# An antibody Fv against bacterial 4a-hydroxytetrahydrobiopterin dehydratase

A tryptophan beside the N terminus marks the binding site on this bacterial 4a-hydroxytetrahydrobiopterin dehydratase. The site also includes neighbouring strands and a C-terminal helix bearing charged residues and alanines.

Target sequence: MWKEEDNRLKRTFKFNDFQEAFAFMTRVAFLAESHNHHPNWSNVYNTVIIELTTHDTGNLITEKDRKLAAAIDAI

Starting Fv: VH: EVQLQQSGPELVKPGASVKMSCKASGYDFDIYAMHWVKQKPGQGLEWIGFILSLTDTAKYNEKFKGKATLTSDKSSSTAYMELSSLTSKDSAVYYCARSSGTGQYLEYWGQGTTLTVSS VL: DVLMTQTPLSLPVSLGDQASISCRSSQSVLDDDGDNALEWYLQKPGQSPKLLIYKASDRFSGVPDRFSGSGSGTDFTLKISRVEAEDLGVYYCFQSLQRPYTFGGGTKLEIK

Here is the predicted structure of the unmutated complex.
Amino acid sequence: MWKEEDNRLKRTFKFNDFQEAFAFMTRVAFLAESHNHHPNWSNVYNTVIIELTTHDTGNLITEKDRKLAAAIDAI
Amino acid sequence: EVQLQQSGPELVKPGASVKMSCKASGYDFDIYAMHWVKQKPGQGLEWIGFILSLTDTAKYNEKFKGKATLTSDKSSSTAYMELSSLTSKDSAVYYCARSSGTGQYLEYWGQGTTLTVSS
Amino acid sequence: DVLMTQTPLSLPVSLGDQASISCRSSQSVLDDDGDNALEWYLQKPGQSPKLLIYKASDRFSGVPDRFSGSGSGTDFTLKISRVEAEDLGVYYCFQSLQRPYTFGGGTKLEIK
């Protein structure tokens, strides 16, 4: 589930290994580019942390963030 | 105010197909998944699948693949479920339910559509 | 698939009693942020289900505080501190962690 914290949507994803985590990140990258909206994210081995906010609004959660989150959840 | 209005009851013969609707209002239809749930008379609840209109993505419970087809129409804020090759086992109340914005739990439910399959 | 087992199947009570319903999942429903993807629904006679509790313990908007949820991982409890007539119906637990999402078998709360 996505948490609304510090004016951003945050979610952690864990996978069996790095290959699965990287494949997931690749799918997210294609979604982000098609939405023209990109996450702040990190990956360590099997763990991906995604943060969504809209920087040009002063770091507020907007419809762009909610749309990308919904698309990620539907992978 | 979020509202989900489902189509009326259906009485159909075995072997036919039926397409029922769920009209949504009071929120951005694109960004909330619409789930479908089956309830046979006097029995529990069974998750069928969801449709996300934003990406035209449908995901199904394996039990309902080949039986249920989920679609949506963004312009009318309406989700649809088609059930094919109907048998008496498909007689049930079918609910649409909208996901939460932060997870996949079902926050708001339609009133249900009763399907009766009889010969 | 995550199997959800509810007990009891039927729970007869007197008005004003405390009621307690158990839900056990075959796998942990903790997400990768440590939140439980576990919900409780009430279906009153002749009505659609309504959300009561999400994240195992959070009350949905408009739900009275006599309803409380607890538990983590695989073992969950819904408590009703003082049963009212409007609380009668069938209670379902639901896991929303992984597809296919699954309901418990239900617990019918009824008057003795």

All structures and binding effects here are computational predictions, with no experimental measurement behind them. Residues are numbered sequentially along each chain, not by an antibody convention.

## Heavy-chain loops at the target's termini

The first variant carries heavy-chain K59Y, replacing a CDR-H2 lysine that grazes target Ala74 and Ile75. It is predicted to bind far worse than the starting design, which remains the incumbent. No reliable pose emerges, and the lysine's faint contacts do not explain so large a loss.

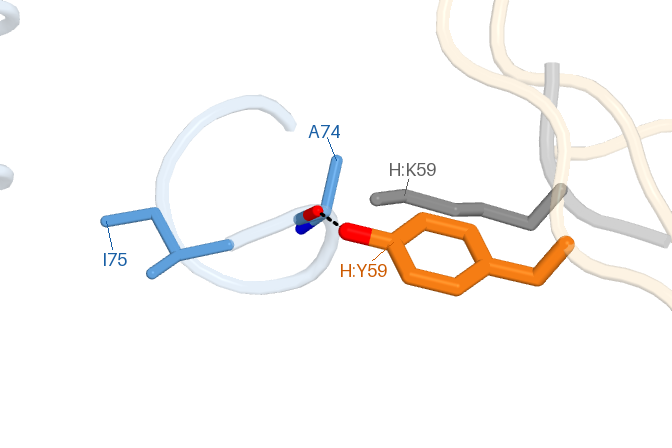
Heavy-chain K59Y beside target Ala74 and Ile75, with the old side chain gray, the new one orange and target residues blue. Throughout, dashed lines are the polar contacts of just the one model drawn; the description keeps to bonds found in a majority of the models.

Heavy-chain T102L alters a CDR-H3 threonine that rests against target Trp2 and shares a backbone hydrogen bond with it. The modelled interface improves, and this variant becomes the incumbent. Leucine keeps both interactions and also reaches target Glu4, probably because its longer nonpolar side chain covers more of the surface around the tryptophan.

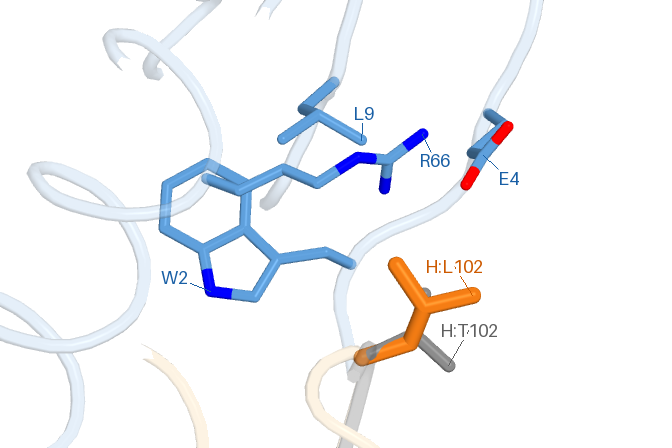
Heavy-chain T102L with target Trp2, Glu4, Leu9 and Arg66.

Heavy-chain T57W+L102N replaces that leucine together with a CDR-H2 threonine lying against target Ala74. The predicted effect is strongly negative, and neither replacement is kept. The model cannot place this variant with confidence. Tryptophan may crowd the helix, or asparagine may cover target Trp2 poorly.

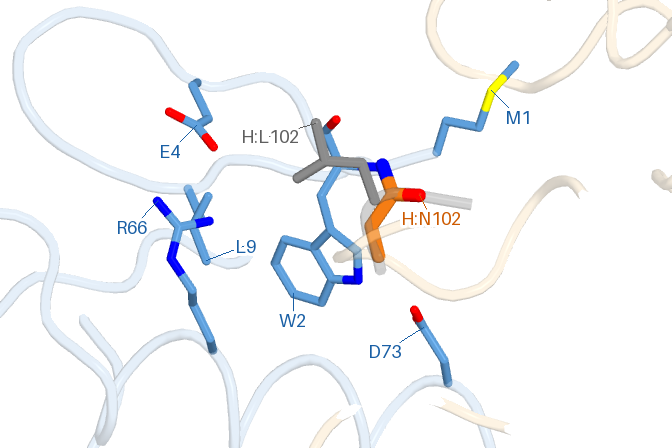
Heavy-chain L102N, overlaid on the earlier design's pose, near target Trp2, Glu4, Leu9 and Arg66.

In heavy-chain D28E+L102Y, the same leucine changes along with a CDR-H1 aspartate close to the like-charged target Glu63. Predicted binding is essentially unchanged, so the incumbent stays. Tyrosine retains the backbone bond, touches target Trp2, Glu4 and Leu9, and hydrogen-bonds to Glu4 and Arg66, while glutamate preserves the charge repulsion. The added bonds may only repay the cost of removing water from polar groups.

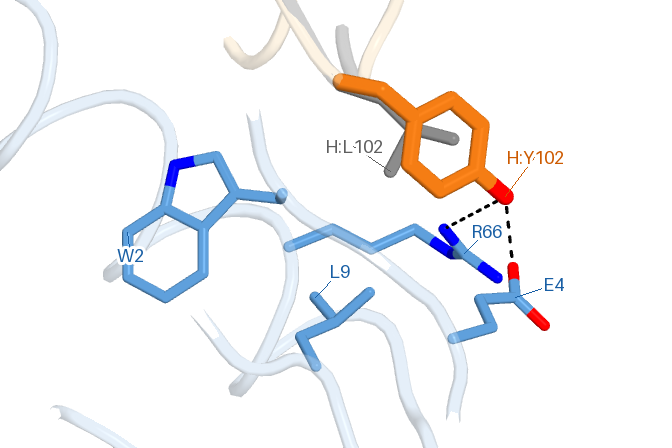
Heavy-chain L102Y among target Trp2, Glu4, Leu9 and Arg66.

## CDR-L1 and the N-terminal strands

Light-chain D32Y+D35Q replaces two CDR-L1 aspartates. Asp32 contacts target Thr12, Phe13 and Lys14 and bonds to the Lys14 backbone, while Asp35 forms a salt bridge with target Lys3. The variant is predicted to bind better, and both replacements are carried forward. Tyrosine lies against target Thr12 and Lys14, and glutamine touches Lys3 and bonds to the Met1 backbone. Light-chain Arg99 also gains a bond to the backbone of target Asp73. Aromatic packing and the new bonds plausibly outweigh the lost interactions, although neither replacement can be credited alone.

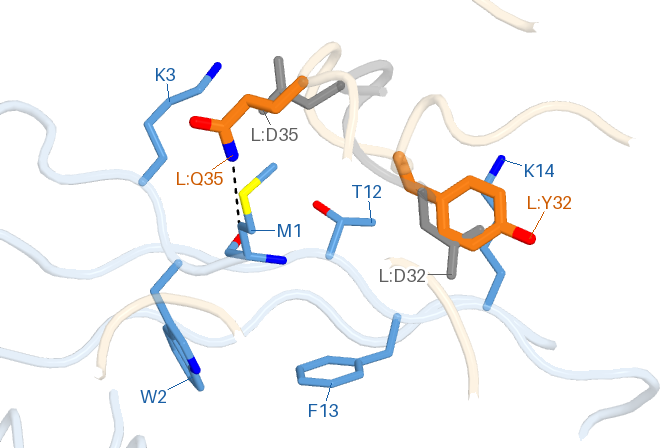
Light-chain D32Y+D35Q with target Met1, Lys3, Thr12, Phe13 and Lys14.

The next variant pairs heavy-chain L102I with light-chain Q35D. In the incumbent, the leucine contacts target Trp2, Glu4 and Leu9, and the glutamine spans Met1 and Lys3. The modelled interface deteriorates sharply, and the pair is dropped. Isoleucine keeps only the backbone bond, and the restored aspartate scarcely reaches target Lys3, without regaining its salt bridge. Either loss could be responsible.

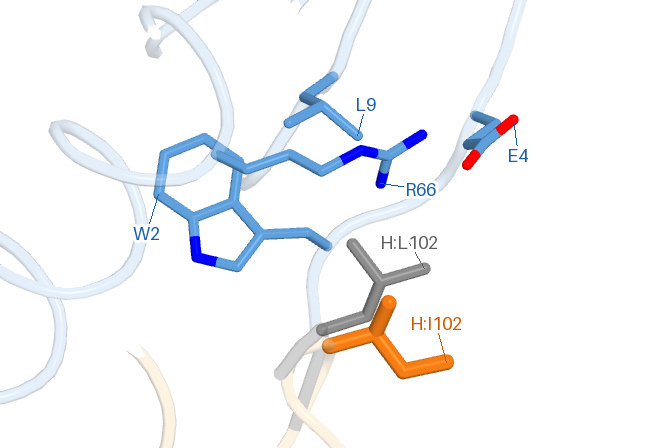
Heavy-chain L102I beside target Trp2, Glu4, Leu9 and Arg66.

Light-chain D33A shortens an aspartate that contacts target Arg11 and Thr12 and hydrogen-bonds to both the side chain and backbone of Thr12. By the model, this variant is much less likely to bind, so the aspartate stays. Alanine retains only a bond from its backbone to target Lys3, and light-chain Gln35 loses its bond to target Met1. The carboxylate therefore appears to anchor the surrounding loop.

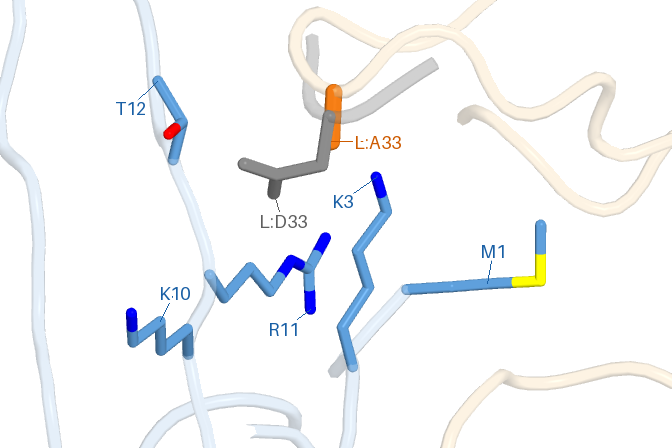
Light-chain D33A with target Met1, Lys3, Lys10, Arg11 and Thr12.

## The helix end and the adjoining strands

Heavy-chain T57N+G101N changes the threonine on target Ala74 and a CDR-H3 glycine that brushes target Asp73. The predicted effect is neutral, leaving the incumbent in place. Heavy-chain Asn57 and Asn101 touch target Ala74 and Arg66, respectively, and bond to their backbones. Light-chain Arg99 loses its bond to target Asp73, which may offset these gains.

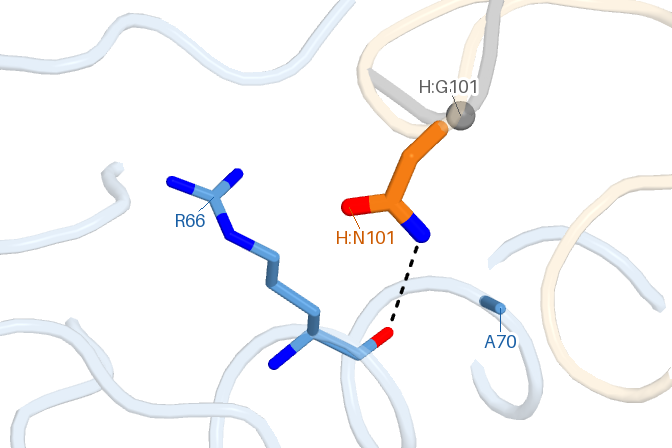
Heavy-chain G101N near target Arg66 and Ala70.

Light-chain D33L+R99K replaces the aspartate at target Thr12 and the CDR-L3 arginine that bonds to the backbones of target Asp73 and Ile75. The variant is predicted to bind much worse and is set aside. Its pose is too uncertain to assign contacts. Leucine cannot reproduce the carboxylate's hydrogen bonds and lysine offers fewer donors than arginine, so both may contribute.

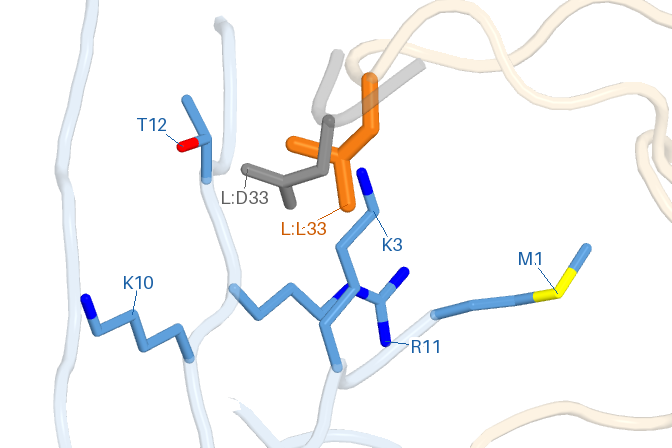
Light-chain D33L with target Met1, Lys3, Lys10, Arg11 and Thr12.

## The helix face and the Trp2 patch

Heavy-chain I31W+Q104K alters a CDR-H1 isoleucine resting on target Lys67 and a CDR-H3 glutamine at the margin of target Asp73. The modelled interface deteriorates greatly, and the incumbent is retained. Tryptophan contacts target His35, Lys67 and Ala71, while lysine bonds to the Asp73 backbone but approaches the positive Arg11. Despite new polar contacts from CDR-H1, heavy-chain Leu52, Leu54 and Thr55 lose packing against the helix. Added bulk, charge repulsion or both may be shifting the Fv.

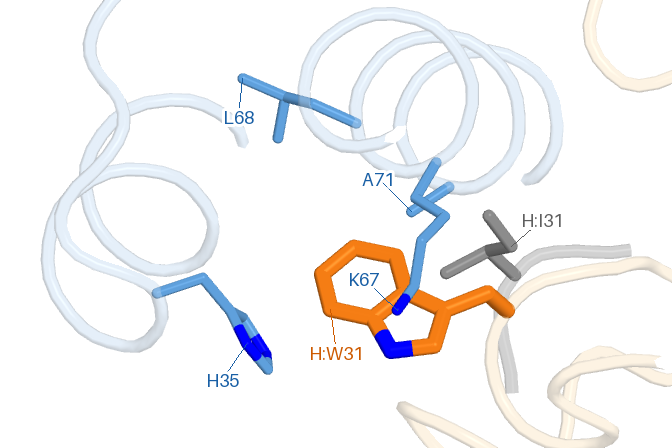
Heavy-chain I31W, with the old binder overlaid on the new pose, near target His35, Lys67, Leu68 and Ala71.

Heavy-chain L102Q changes only the leucine contacting target Trp2, Glu4 and Leu9. Its predicted effect is negative, so leucine remains. Glutamine keeps the backbone bond and hydrogen-bonds to target Glu4 but no longer packs against Trp2 or Leu9. Covering the tryptophan seems to matter more than adding a polar bond, consistent with the tolerance of tyrosine here.

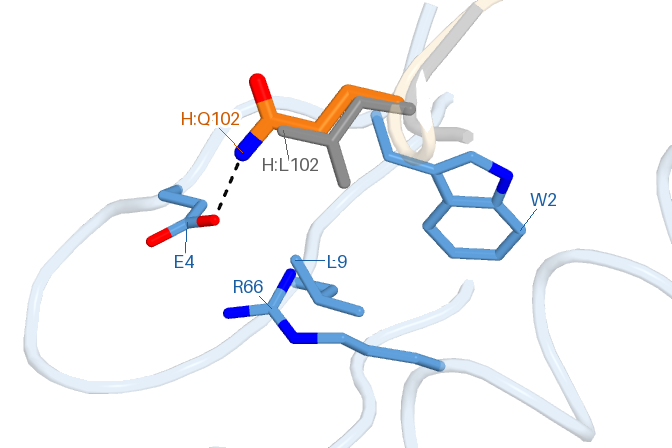
Heavy-chain L102Q among target Trp2, Glu4, Leu9 and Arg66.

Heavy-chain I31E+A33I replaces the isoleucine on target Lys67 and a CDR-H1 alanine with no persistent target contact. This variant is more likely to bind, by the model, and becomes the incumbent. Glutamate forms a salt bridge with target Arg66 and lies against Glu63 and Lys67, whereas the new isoleucine only skims Ala70, Asp73 and Ala74.

Heavy-chain Asp28 now pairs with target Lys67 instead of lying near Glu63. Heavy-chain Leu52 and Leu54 gain contacts with target Ala71 and His35, respectively, although heavy-chain Thr55 leaves Ala71 and light-chain Arg99 loses its Asp73 bond. Better charge matching along the helix is a likely explanation, but the two replacements are not tested separately.

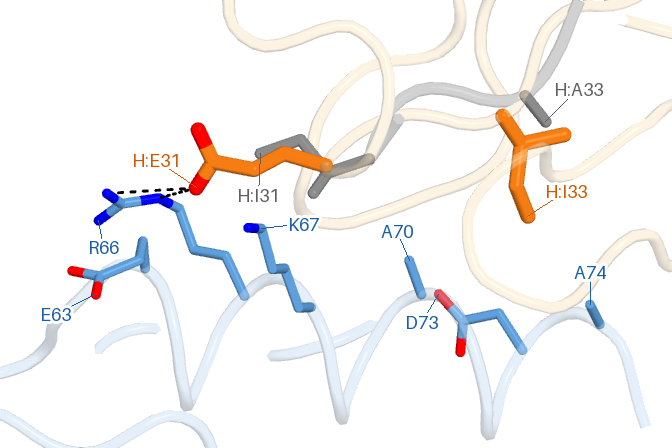
Heavy-chain I31E+A33I along target Glu63, Arg66, Lys67, Ala70, Asp73 and Ala74.

## Contacts around Met1 and the helix alanines

Heavy-chain L102I and light-chain Q35D recur on this incumbent, where the leucine covers target Trp2 and the glutamine contacts Met1 and Lys3. The variant is predicted to bind worse and is not adopted. Isoleucine now preserves both packing and the backbone bond at target Trp2, while aspartate lacks the Met1 bond and hardly meets Lys3. This hints at a cost from the light-chain replacement without isolating it.

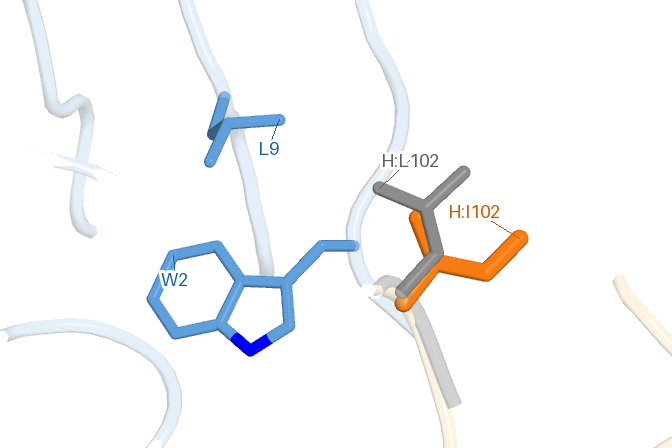
Heavy-chain L102I beside target Trp2 and Leu9.

Heavy-chain Q104D accompanies light-chain D31T, replacing the glutamine bordering target Asp73 and an aspartate bonded to the backbone of target Met1. A large negative effect is predicted, and the incumbent stands. Neither new residue holds a steady target contact. Heavy-chain Ile33 gains packing with target Ala74, but light-chain Gln35 loses its bond to target Met1 and light-chain Asp33 its contact with target Arg11. A loosened CDR-L1 may explain the result, though the heavy-chain replacement could contribute.

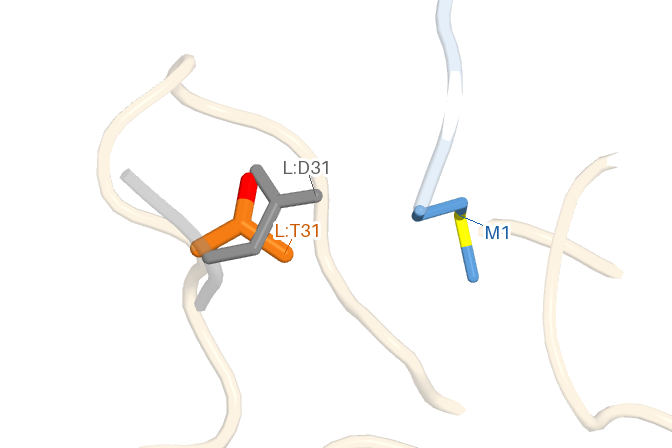
Light-chain D31T next to target Met1.

Heavy-chain L52E+K59F changes the leucine covering target Ala70, Ala71 and Ala74 and the lysine near target Ala74 and Ile75. By the model, binding becomes far less likely, and neither replacement is retained. No dependable pose is found. Burying a charge against alanines is probably costly, and an aromatic residue at heavy-chain position 59 is already unfavorable in K59Y.

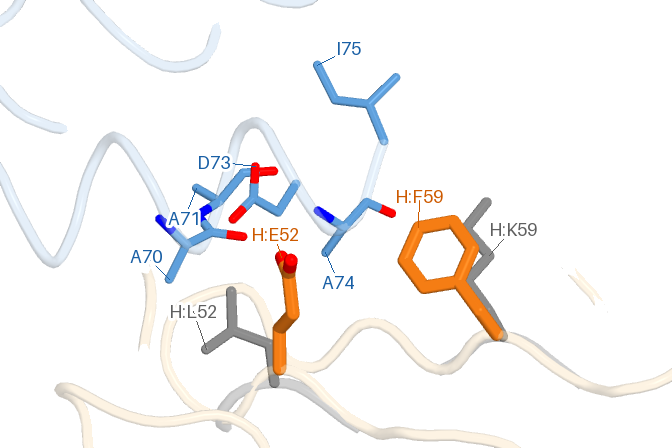
Heavy-chain L52E+K59F, overlaid on the earlier design's pose, with target Ala70, Ala71, Asp73, Ala74 and Ile75.

## The whole interface

The best design combines heavy-chain I31E+A33I+T102L with light-chain D32Y+D35Q. It is predicted to bind far better than the starting Fv, and its interface is modelled with confidence.

Its sequence: VH: EVQLQQSGPELVKPGASVKMSCKASGYDFDEYIMHWVKQKPGQGLEWIGFILSLTDTAKYNEKFKGKATLTSDKSSSTAYMELSSLTSKDSAVYYCARSSGLGQYLEYWGQGTTLTVSS VL: DVLMTQTPLSLPVSLGDQASISCRSSQSVLDYDGQNALEWYLQKPGQSPKLLIYKASDRFSGVPDRFSGSGSGTDFTLKISRVEAEDLGVYYCFQSLQRPYTFGGGTKLEIK

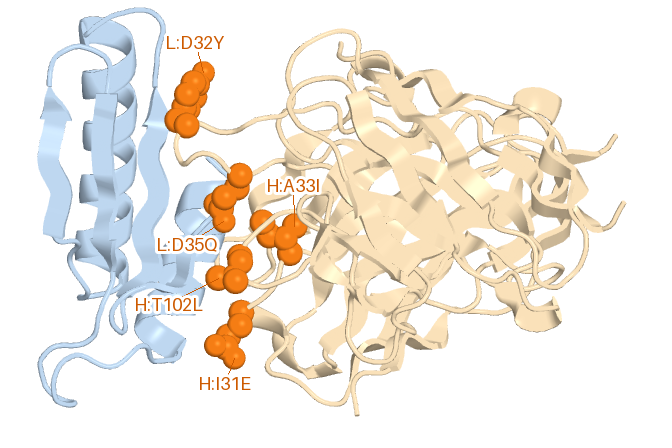
The final complex, with the target pale blue, the Fv pale orange and side chains that differ from the start as orange spheres.

At target Trp2, the predictions favor a backbone hydrogen bond from heavy-chain position 102 and a side chain that covers the ring. Leucine serves well, tyrosine appears tolerated, and threonine and glutamine do less well. Along the strands, they favor light-chain Asp33 as the hydrogen-bonding partner of target Thr12. Paired replacements also support light-chain Asp31 and Gln35 at target Met1, with aromatic light-chain Tyr32 alongside.

On the helix, the predictions favor acidic heavy-chain residues 28 and 31 facing target Lys67 and Arg66, accompanied by heavy-chain Ile33, and nonpolar heavy-chain Leu52 over the alanines. They argue against removing the light-chain Asp33 carboxylate or making heavy-chain Lys59 aromatic. Less certainly, because the evidence comes from pairs, they disfavor tryptophan at heavy-chain positions 31 and 57 and charge at heavy-chain positions 52 and 104.